# Reading a nanobody's interface with an ANTAR domain

The surface this nanobody (VHH) covers is largely helical, mixing hydrophobic patches with many arginines and several acidic residues. It belongs to an ANTAR domain-containing protein from Dactylosporangium cinerum. Every structure and outcome here is a computer's prediction, not an experimental finding.

Target: NEVLTEQLQGALNNRIIIEQAKGAVAQANNVSVDVAFELIRAYARRTRRRLSDVALHMATDATSRADITRD

Starting nanobody: QVQLQESGGGLVQAGGSLRLSCAASGTILSDYSNGWYRQAPGKEREFVATIIKGGYTFYADSVKGRFTISRDNAKNTVYLQMNSLKPEDTAVYYCAVELKYDYYTDENYDYWGQGTQVTVSS

Computed backbone of the complex, before any changes:
Amino acid sequence: NEVLTEQLQGALNNRIIIEQAKGAVAQANNVSVDVAFELIRAYARRTRRRLSDVALHMATDATSRADITRD
Amino acid sequence: QVQLQESGGGLVQAGGSLRLSCAASGTILSDYSNGWYRQAPGKEREFVATIIKGGYTFYADSVKGRFTISRDNAKNTVYLQMNSLKPEDTAVYYCAVELKYDYYTDENYDYWGQGTQVTVSS
């Protein structure tokens, strides 16, 4: 039960953070949430970071949202 | 089922050009992020270029100004134009498409081609 509870909480946190990041990036870049998700995913890929880690950074740091379109 | 077929690799003199192609079946490339990666012997696979839904493109610092990623939606094919090639560009080049993301495992479902060898002689 303890392991299952931790797994469920982790998955929920990832989803919440990613949805928040999608909204923030979409607004900052004037794009749809679908394009925002792909921007976040591409950034995570090219920086070799986990998508959830990048999403947390984007959701909590307004400066990082502009980095998403920069090389 | 998704299949990616790279072509256009080969041997070229330093300063030369090559154009890599990645033809896809079983998916529509323009719906997803498409990327080029490369792996030299004894090194980790590294990012080269990506084109995403919405038209944004991104490049590794080592190839900016020399390489151009593009996509032909009618042919469902993504390209990498490589100019001003250097011996350090020698690698196997892979095409990838990122389809799904799994919120539970924090992982992408990616498809990769088999790779095409690029060799740049000095």

Numbering runs sequentially along each chain, without an antibody scheme. Mutations are always in the binder, and the residues they contact are the target's. Each step starts from, and is compared with, the best design so far.

## 1. L99F + Y101R + D106Q

In CDR3, Leu99 grazes target Arg41, Tyr101 packs against Ile18, Phe37 and Leu51, and Asp106 forms a salt bridge with Arg50 and hydrogen bonds with Ser52. What happens when all three change?

Prediction: The trio is predicted to impair binding and is dropped. No reliable pose emerges. Putting a charge against a hydrophobic patch and removing a salt bridge are both plausible causes.

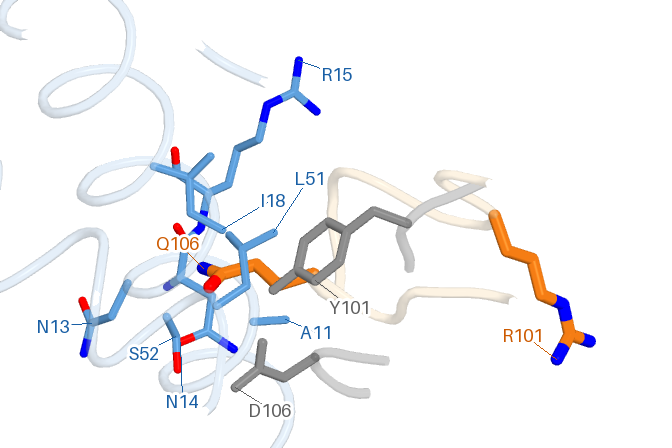
D106Q and Y101R overlaid on the earlier pose near target Ile18, Leu51 and Ser52, with old side chains gray, new ones orange and target residues blue. Throughout, dashed lines are the polar contacts of just the one model drawn; some don't hold up in repeat predictions, and the text doesn't count them.

## 2. I52L + G54S

In CDR2, Ile52 rests on target Glu38 and Leu39, while Gly54 only brushes Val35. How do leucine and serine fare?

Prediction: They are predicted to improve binding and are kept. Leu52 additionally reaches Ala42, while Ser54 packs against Val35 and hydrogen-bonds to Glu38 through backbone and side chain. A closer fit to this helix probably outweighs a few contacts lost elsewhere, though neither mutation can be credited separately.

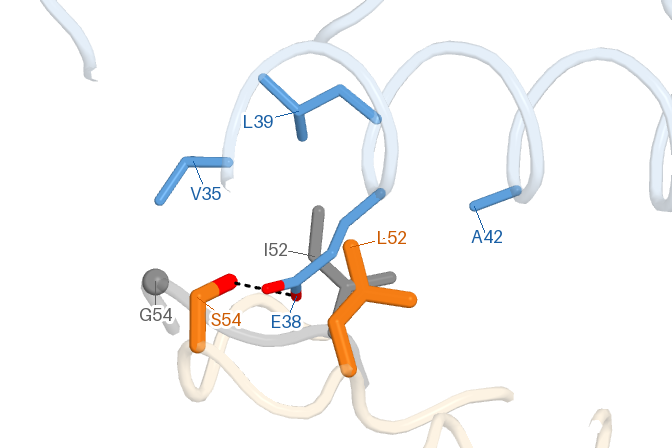
I52L and G54S beside target Val35, Glu38, Leu39 and Ala42.

## 3. S54A

Ser54 touches target Val35 and makes two hydrogen bonds with Glu38. Does its hydroxyl matter?

Prediction: Removing it is predicted to be harmless but no gain, so serine stays. Alanine retains the packing and the backbone bond, suggesting that the side-chain bond adds little.

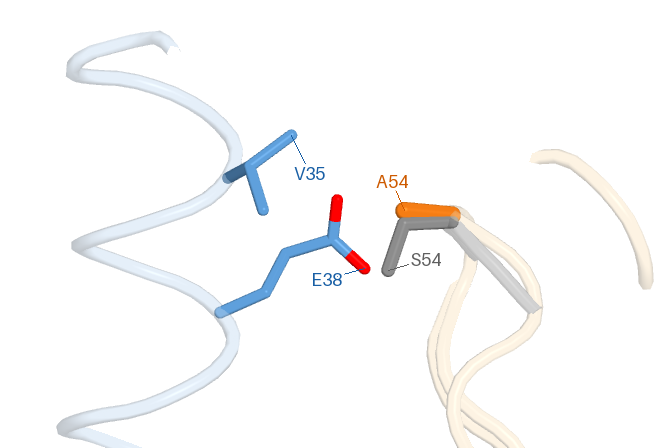
S54A with target Val35 and Glu38.

## 4. L52D + F58T + D106L

Leu52 and Phe58 share target Leu39 and Ala42, with Phe58 also covering Arg46 and Thr69 through Asp71. Asp106 bonds to Arg50 and Ser52. What follows from replacing them?

Prediction: This set is predicted to be very harmful and is discarded. The complex cannot be modelled with confidence. Likely problems include an acid beside Glu38, a lost aromatic ring and a leucine unable to make the side-chain bonds of Asp106.

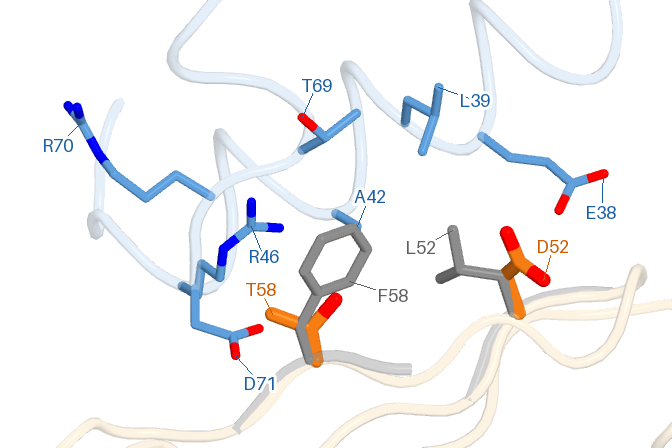
F58T and L52D overlaid on the earlier pose near target Glu38, Leu39, Ala42 and Arg46.

## 5. Y59F + T105S

Tyr59 in CDR2 and Thr105 in CDR3 use their backbones to bond to target Asp71 and Arg50, respectively. What does trimming their side chains do?

Prediction: Binding is predicted to stay about the same, and the pair is not adopted. Phe59 keeps its bond, while Ser105 has no lasting contact, so the bond from position 105 seems dispensable.

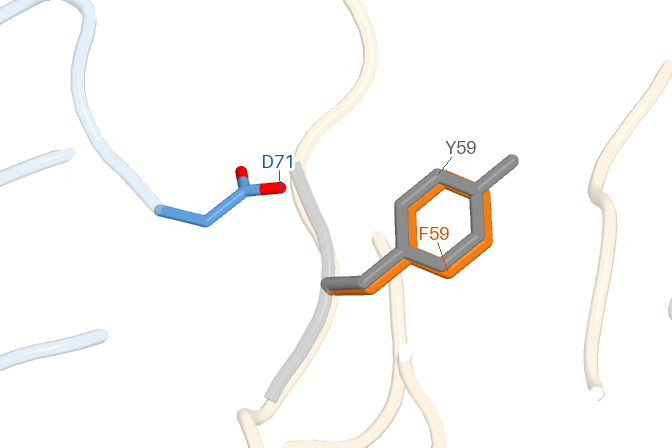
Y59F with target Asp71.

## 6. F58Q + Y101Q

Phe58 covers the target patch around Leu39 and Ala42, and Tyr101 covers Ile18, Phe37 and Leu51. How does glutamine do in both places?

Prediction: It is predicted to impair binding severely, and both rings stay. No dependable pose is found. A flexible amide probably covers hydrophobic surface poorly, at either site or both.

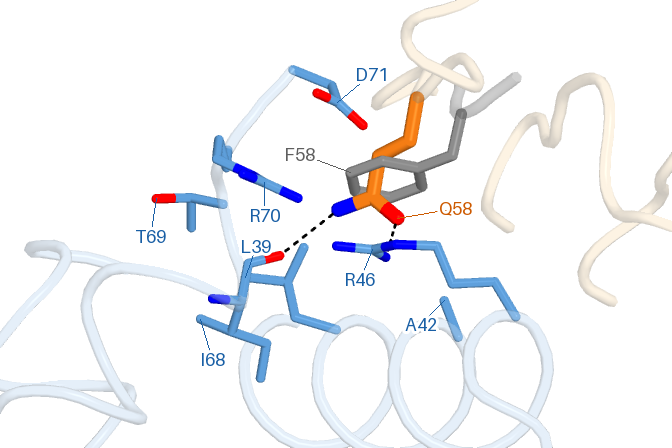
F58Q near target Leu39, Ala42, Arg46 and Thr69.

## 7. L99Y

Leu99 makes only glancing contact with target Arg41. What does tyrosine change?

Prediction: Tyrosine is predicted to be helpful and is carried forward. It also just grazes Arg41, so its own contacts do not explain the gain. The binder's neighboring Lys100 gains a backbone hydrogen bond to Arg41, hinting at a better-positioned CDR3.

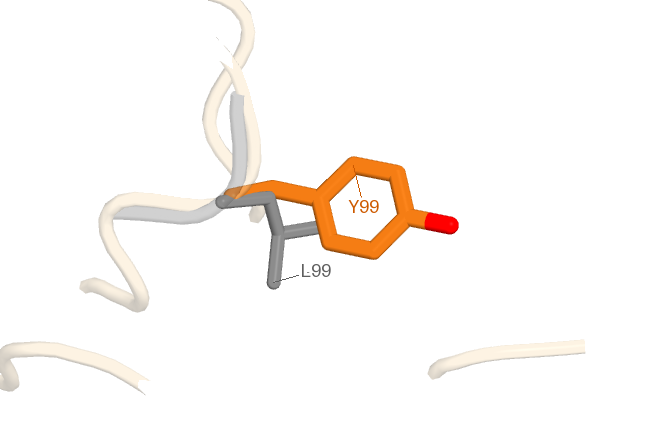
L99Y, with no target residue near enough to be drawn.

## 8. D110Y

Asp110 in CDR3 forms a salt bridge with target Arg45. What if tyrosine takes its place?

Prediction: The swap is predicted to impair binding and is set aside. Tyr110 lies against Arg45, but the salt bridge goes, as do hydrogen bonds from binder Tyr37, Lys100 and Asn108. Here, packing apparently cannot make up for the lost polar contacts.

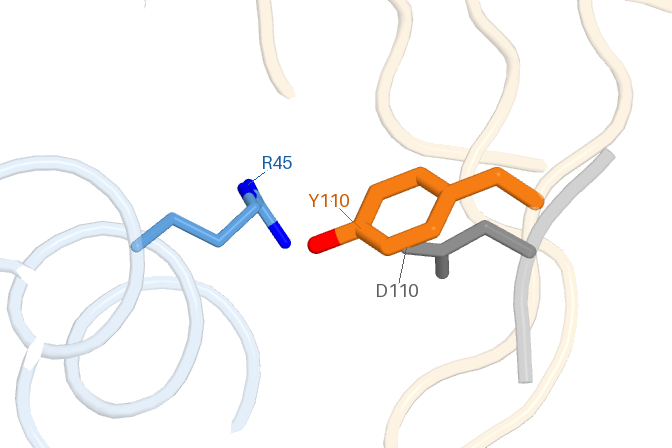
D110Y with target Arg45.

## 9. N108D + Y109K + D110Y

Asn108 hydrogen-bonds to target Arg41, Tyr109 has no persistent contact, and Asp110 pairs with target Arg45. How does this rearrangement of charge fare?

Prediction: It is predicted to improve binding, and all three mutations are kept. Asp108 forms salt bridges with both arginines, Tyr110 packs against Arg45, and Lys109 makes no lasting contact. Since D110Y alone was unfavorable, its companions make the difference, plausibly because Asp108 supplies a better-placed acid.

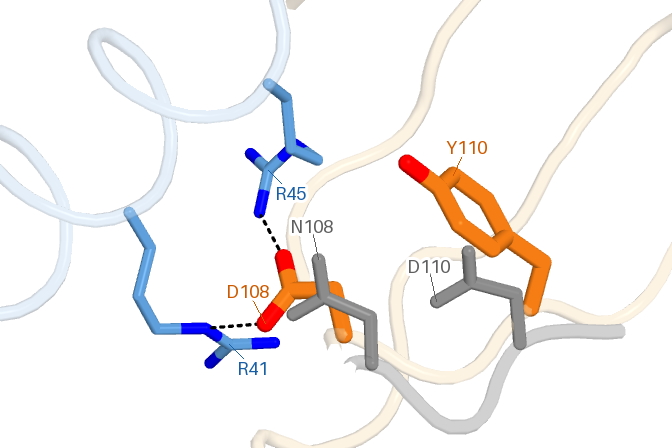
N108D and D110Y with target Arg41 and Arg45.

## 10. Y103G

Tyr103 in CDR3 lies against target Arg15 and Ile18, and its backbone bonds to Asn14. What is the effect of glycine?

Prediction: Glycine is predicted to be very harmful, so tyrosine stays. Gly103 merely skims Phe37, Arg41 and Leu51, while binder Tyr104 shifts onto Arg15 and Ile18. The ring at 103 probably both covers the target and holds the loop in register.

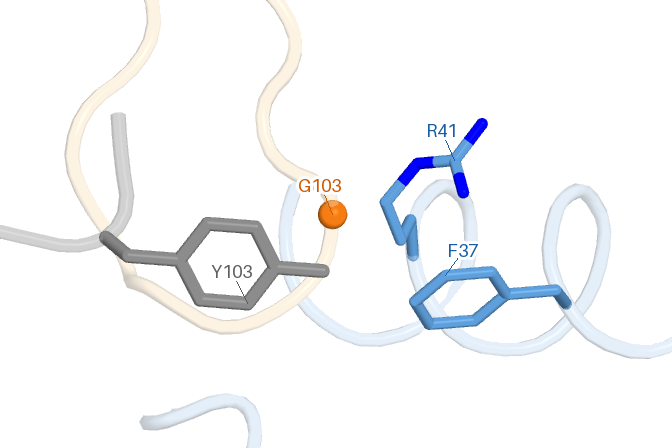
Y103G near target Phe37 and Arg41, with the old binder overlaid on the new pose.

## 11. K53H + E98Y

Lys53 in CDR2 brushes target Glu38. Glu98 in CDR3 forms a salt bridge with target Arg45 and a backbone bond with Arg41. How do two rings compare?

Prediction: They are predicted to impair binding and are not kept. His53 packs against Glu38 and Tyr98 against Arg45, but both bonds from position 98 disappear. Losing an acid beside the arginines is a likely cause, though K53H may contribute.

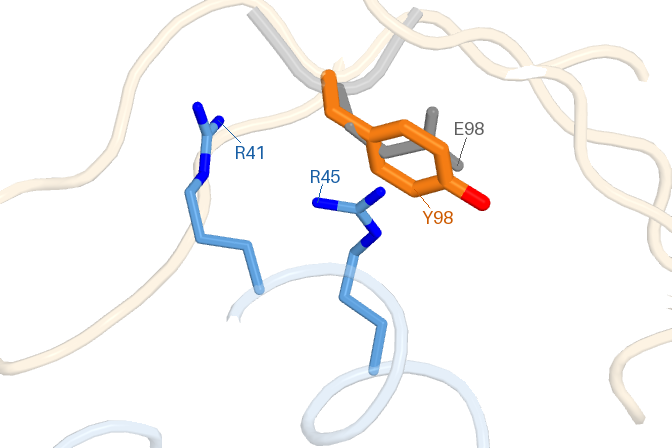
E98Y with target Arg41 and Arg45.

## 12. Y59N

Tyr59 bonds to target Asp71 through its backbone. Does a small polar side chain make a difference?

Prediction: Asparagine is predicted to be harmless, without an advantage, so tyrosine remains. The bond persists, as it did with phenylalanine, suggesting that the backbone does the work here.

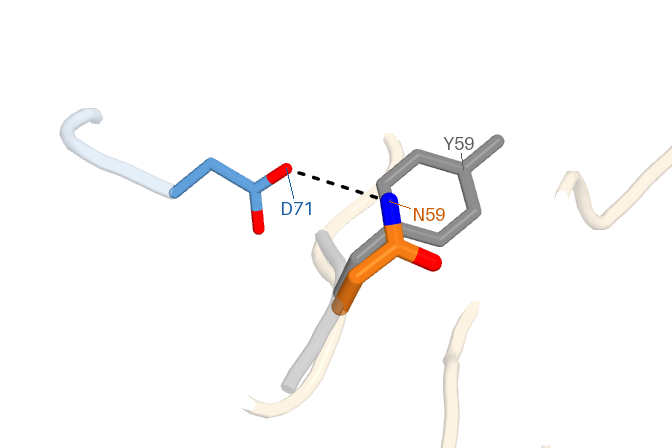
Y59N with target Asp71.

## 13. F58Y + Y101F

Phe58 reaches from target Leu39 to Arg70 and Asp71, while Tyr101 sits among Ile18, Phe37, Arg41 and Leu51. What happens when one gains a hydroxyl and the other loses one?

Prediction: The exchange is predicted to impair binding greatly and is rejected. Phe101 keeps the same partners, but Tyr58 loses Arg70 and Asp71, and three backbone hydrogen bonds vanish elsewhere. The added hydroxyl may fit poorly, although the one removed from 101 could matter too.

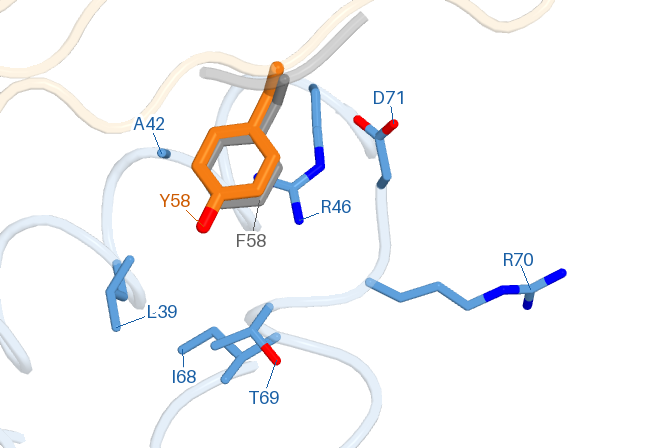
F58Y with target Leu39, Ala42, Arg46, Arg70 and Asp71.

## 14. Y101L + Y103F

Tyr101 and Tyr103 share target Ile18, with the first also touching Phe37, Arg41 and Leu51, and the second Asn14 and Arg15. How do purely hydrophobic replacements perform?

Prediction: They are predicted to be very harmful and are dropped. Leu101 holds only Phe37 and Arg41, while Phe103 leaves Asn14 and Arg15 for Phe37 and Leu51. The loop seems to slip, and binder framework residues Glu44 and Arg45 also lose their bonds to target Arg48.

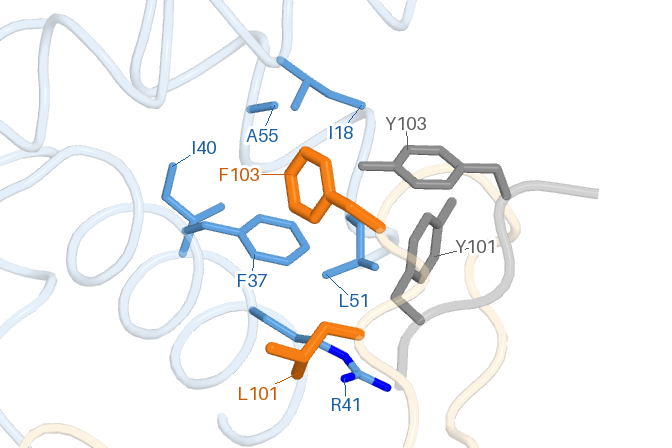
Y103F and Y101L near target Ile18, Phe37 and Leu51, with the old binder overlaid on the new pose.

## 15. S54R

Ser54 sits against target Val35 and hydrogen-bonds to Glu38. What does a positive charge do here?

Prediction: Arginine is predicted to impair binding, so serine is retained. Arg54 touches Val35 but forms no salt bridge and loses both bonds to Glu38. Its bulk probably disturbs the backbone placement that serine and alanine allow.

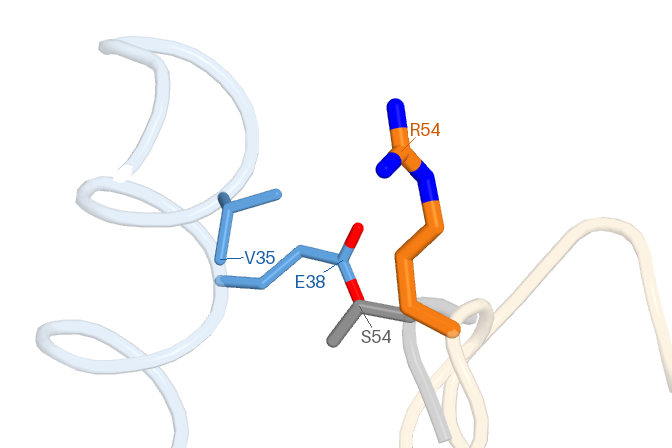
S54R with target Val35 and Glu38.

## 16. S33K + Y59E + Y103F

Ser33 in CDR1 hydrogen-bonds to target Arg45, Tyr59 to Asp71, and Tyr103 to Asn14 while covering Arg15 and Ile18. What do two new charges and one less hydroxyl bring?

Prediction: The combination is predicted to be very harmful and is abandoned. It yields no trustworthy pose. Lys33 could repel Arg45 and Glu59 could repel Asp71, and Y103F may share the blame.

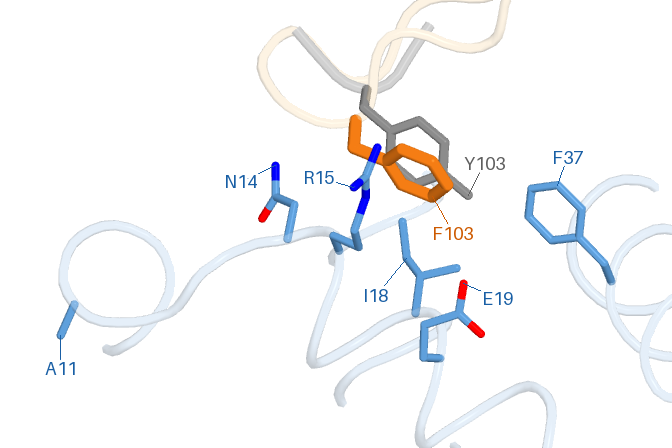
Y103F near target Asn14, Arg15 and Ile18.

## 17. F58W + Y104E + T105R

Phe58 spans the target's Leu39 patch and Thr69 through Asp71. In CDR3, Tyr104 rests on Ala11 and Thr105 grazes Arg50. How do a larger ring and two charges fare?

Prediction: These mutations are predicted to impair binding and are not adopted. Trp58 keeps most contacts and bonds to the Arg70 backbone, and the backbone of Arg105 bonds to Arg50. However, Glu104 hardly reaches Ala11 and binder Tyr59 loses its bond to Asp71, which may outweigh those gains.

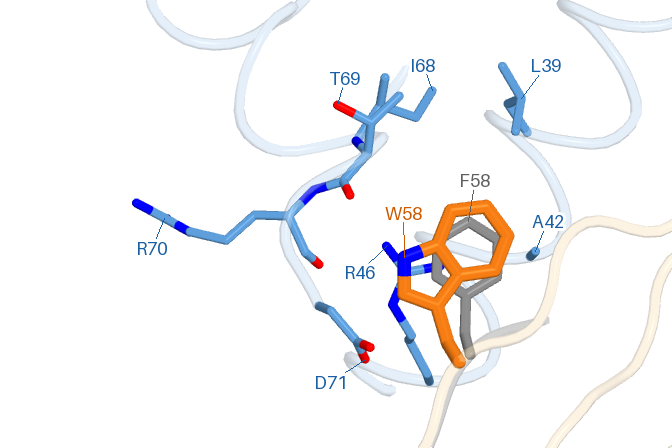
F58W with target Leu39, Ala42, Arg46, Arg70 and Asp71.

## 18. L52I + K100E + D108S

Leu52 touches target Glu38, Leu39 and Ala42, Lys100 brushes Arg41, and Asp108 pairs with Arg41 and Arg45. What results from changing all three?

Prediction: The set is predicted to impair binding sharply and is discarded. Ile52 no longer reaches Ala42, and neither Glu100 nor Ser108 holds a contact. The lost salt bridges are a likely cause, and an acid at 100 does not replace them.

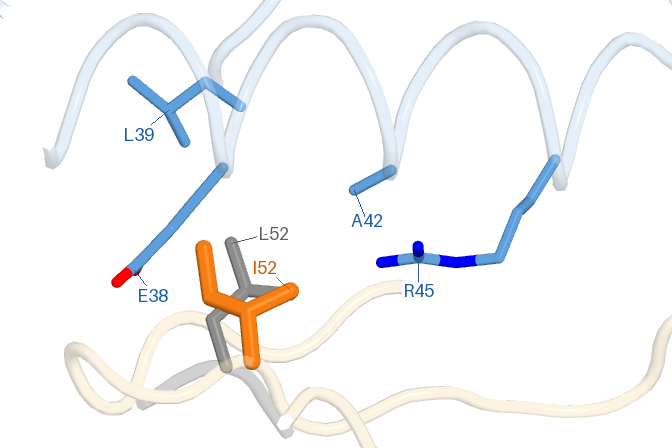
L52I with target Glu38, Leu39 and Ala42.

## The best design

The design from step 9 is the best overall, carrying I52L + G54S + L99Y + N108D + Y109K + D110Y. It is predicted to bind far better than the starting nanobody, and its interface is modelled with confidence.

Final nanobody: QVQLQESGGGLVQAGGSLRLSCAASGTILSDYSNGWYRQAPGKEREFVATILKSGYTFYADSVKGRFTISRDNAKNTVYLQMNSLKPEDTAVYYCAVEYKYDYYTDEDKYYWGQGTQVTVSS

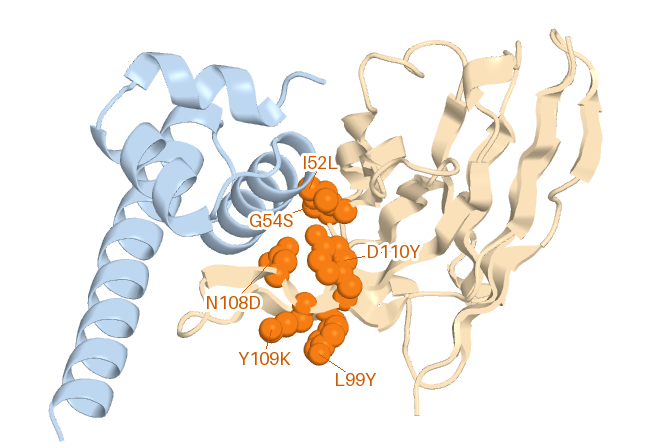
The whole final complex, with the target pale blue, the binder pale orange and side chains that differ from the start as orange spheres.

## What this target wants

The predictions favor aromatic cover on two hydrophobic patches: binder Phe58 over target Leu39 and Ala42, and binder Tyr101 and Tyr103 around target Ile18, Phe37 and Leu51. Every variant that altered these rings fared worse, though only Y103G was tested alone. Beside Phe58, the favored arrangement is leucine at 52 and a small serine or alanine at 54, whose backbone can bond to target Glu38.

Target Arg41 and Arg45 appear to want well-placed acids, supplied by binder Glu98 and Asp108. Tyrosine at 110 is favored only alongside N108D + Y109K. Binder Asp106, bonded to target Ser52, also looks worth keeping, and Tyr99 seems to help indirectly. Position 59 tolerates the neutral replacements tried.

The predictions argue against shrinking the key rings or making them polar, putting a bulky arginine at 54, placing like charges together, and removing an acid from the target's arginine pair without a well-placed substitute.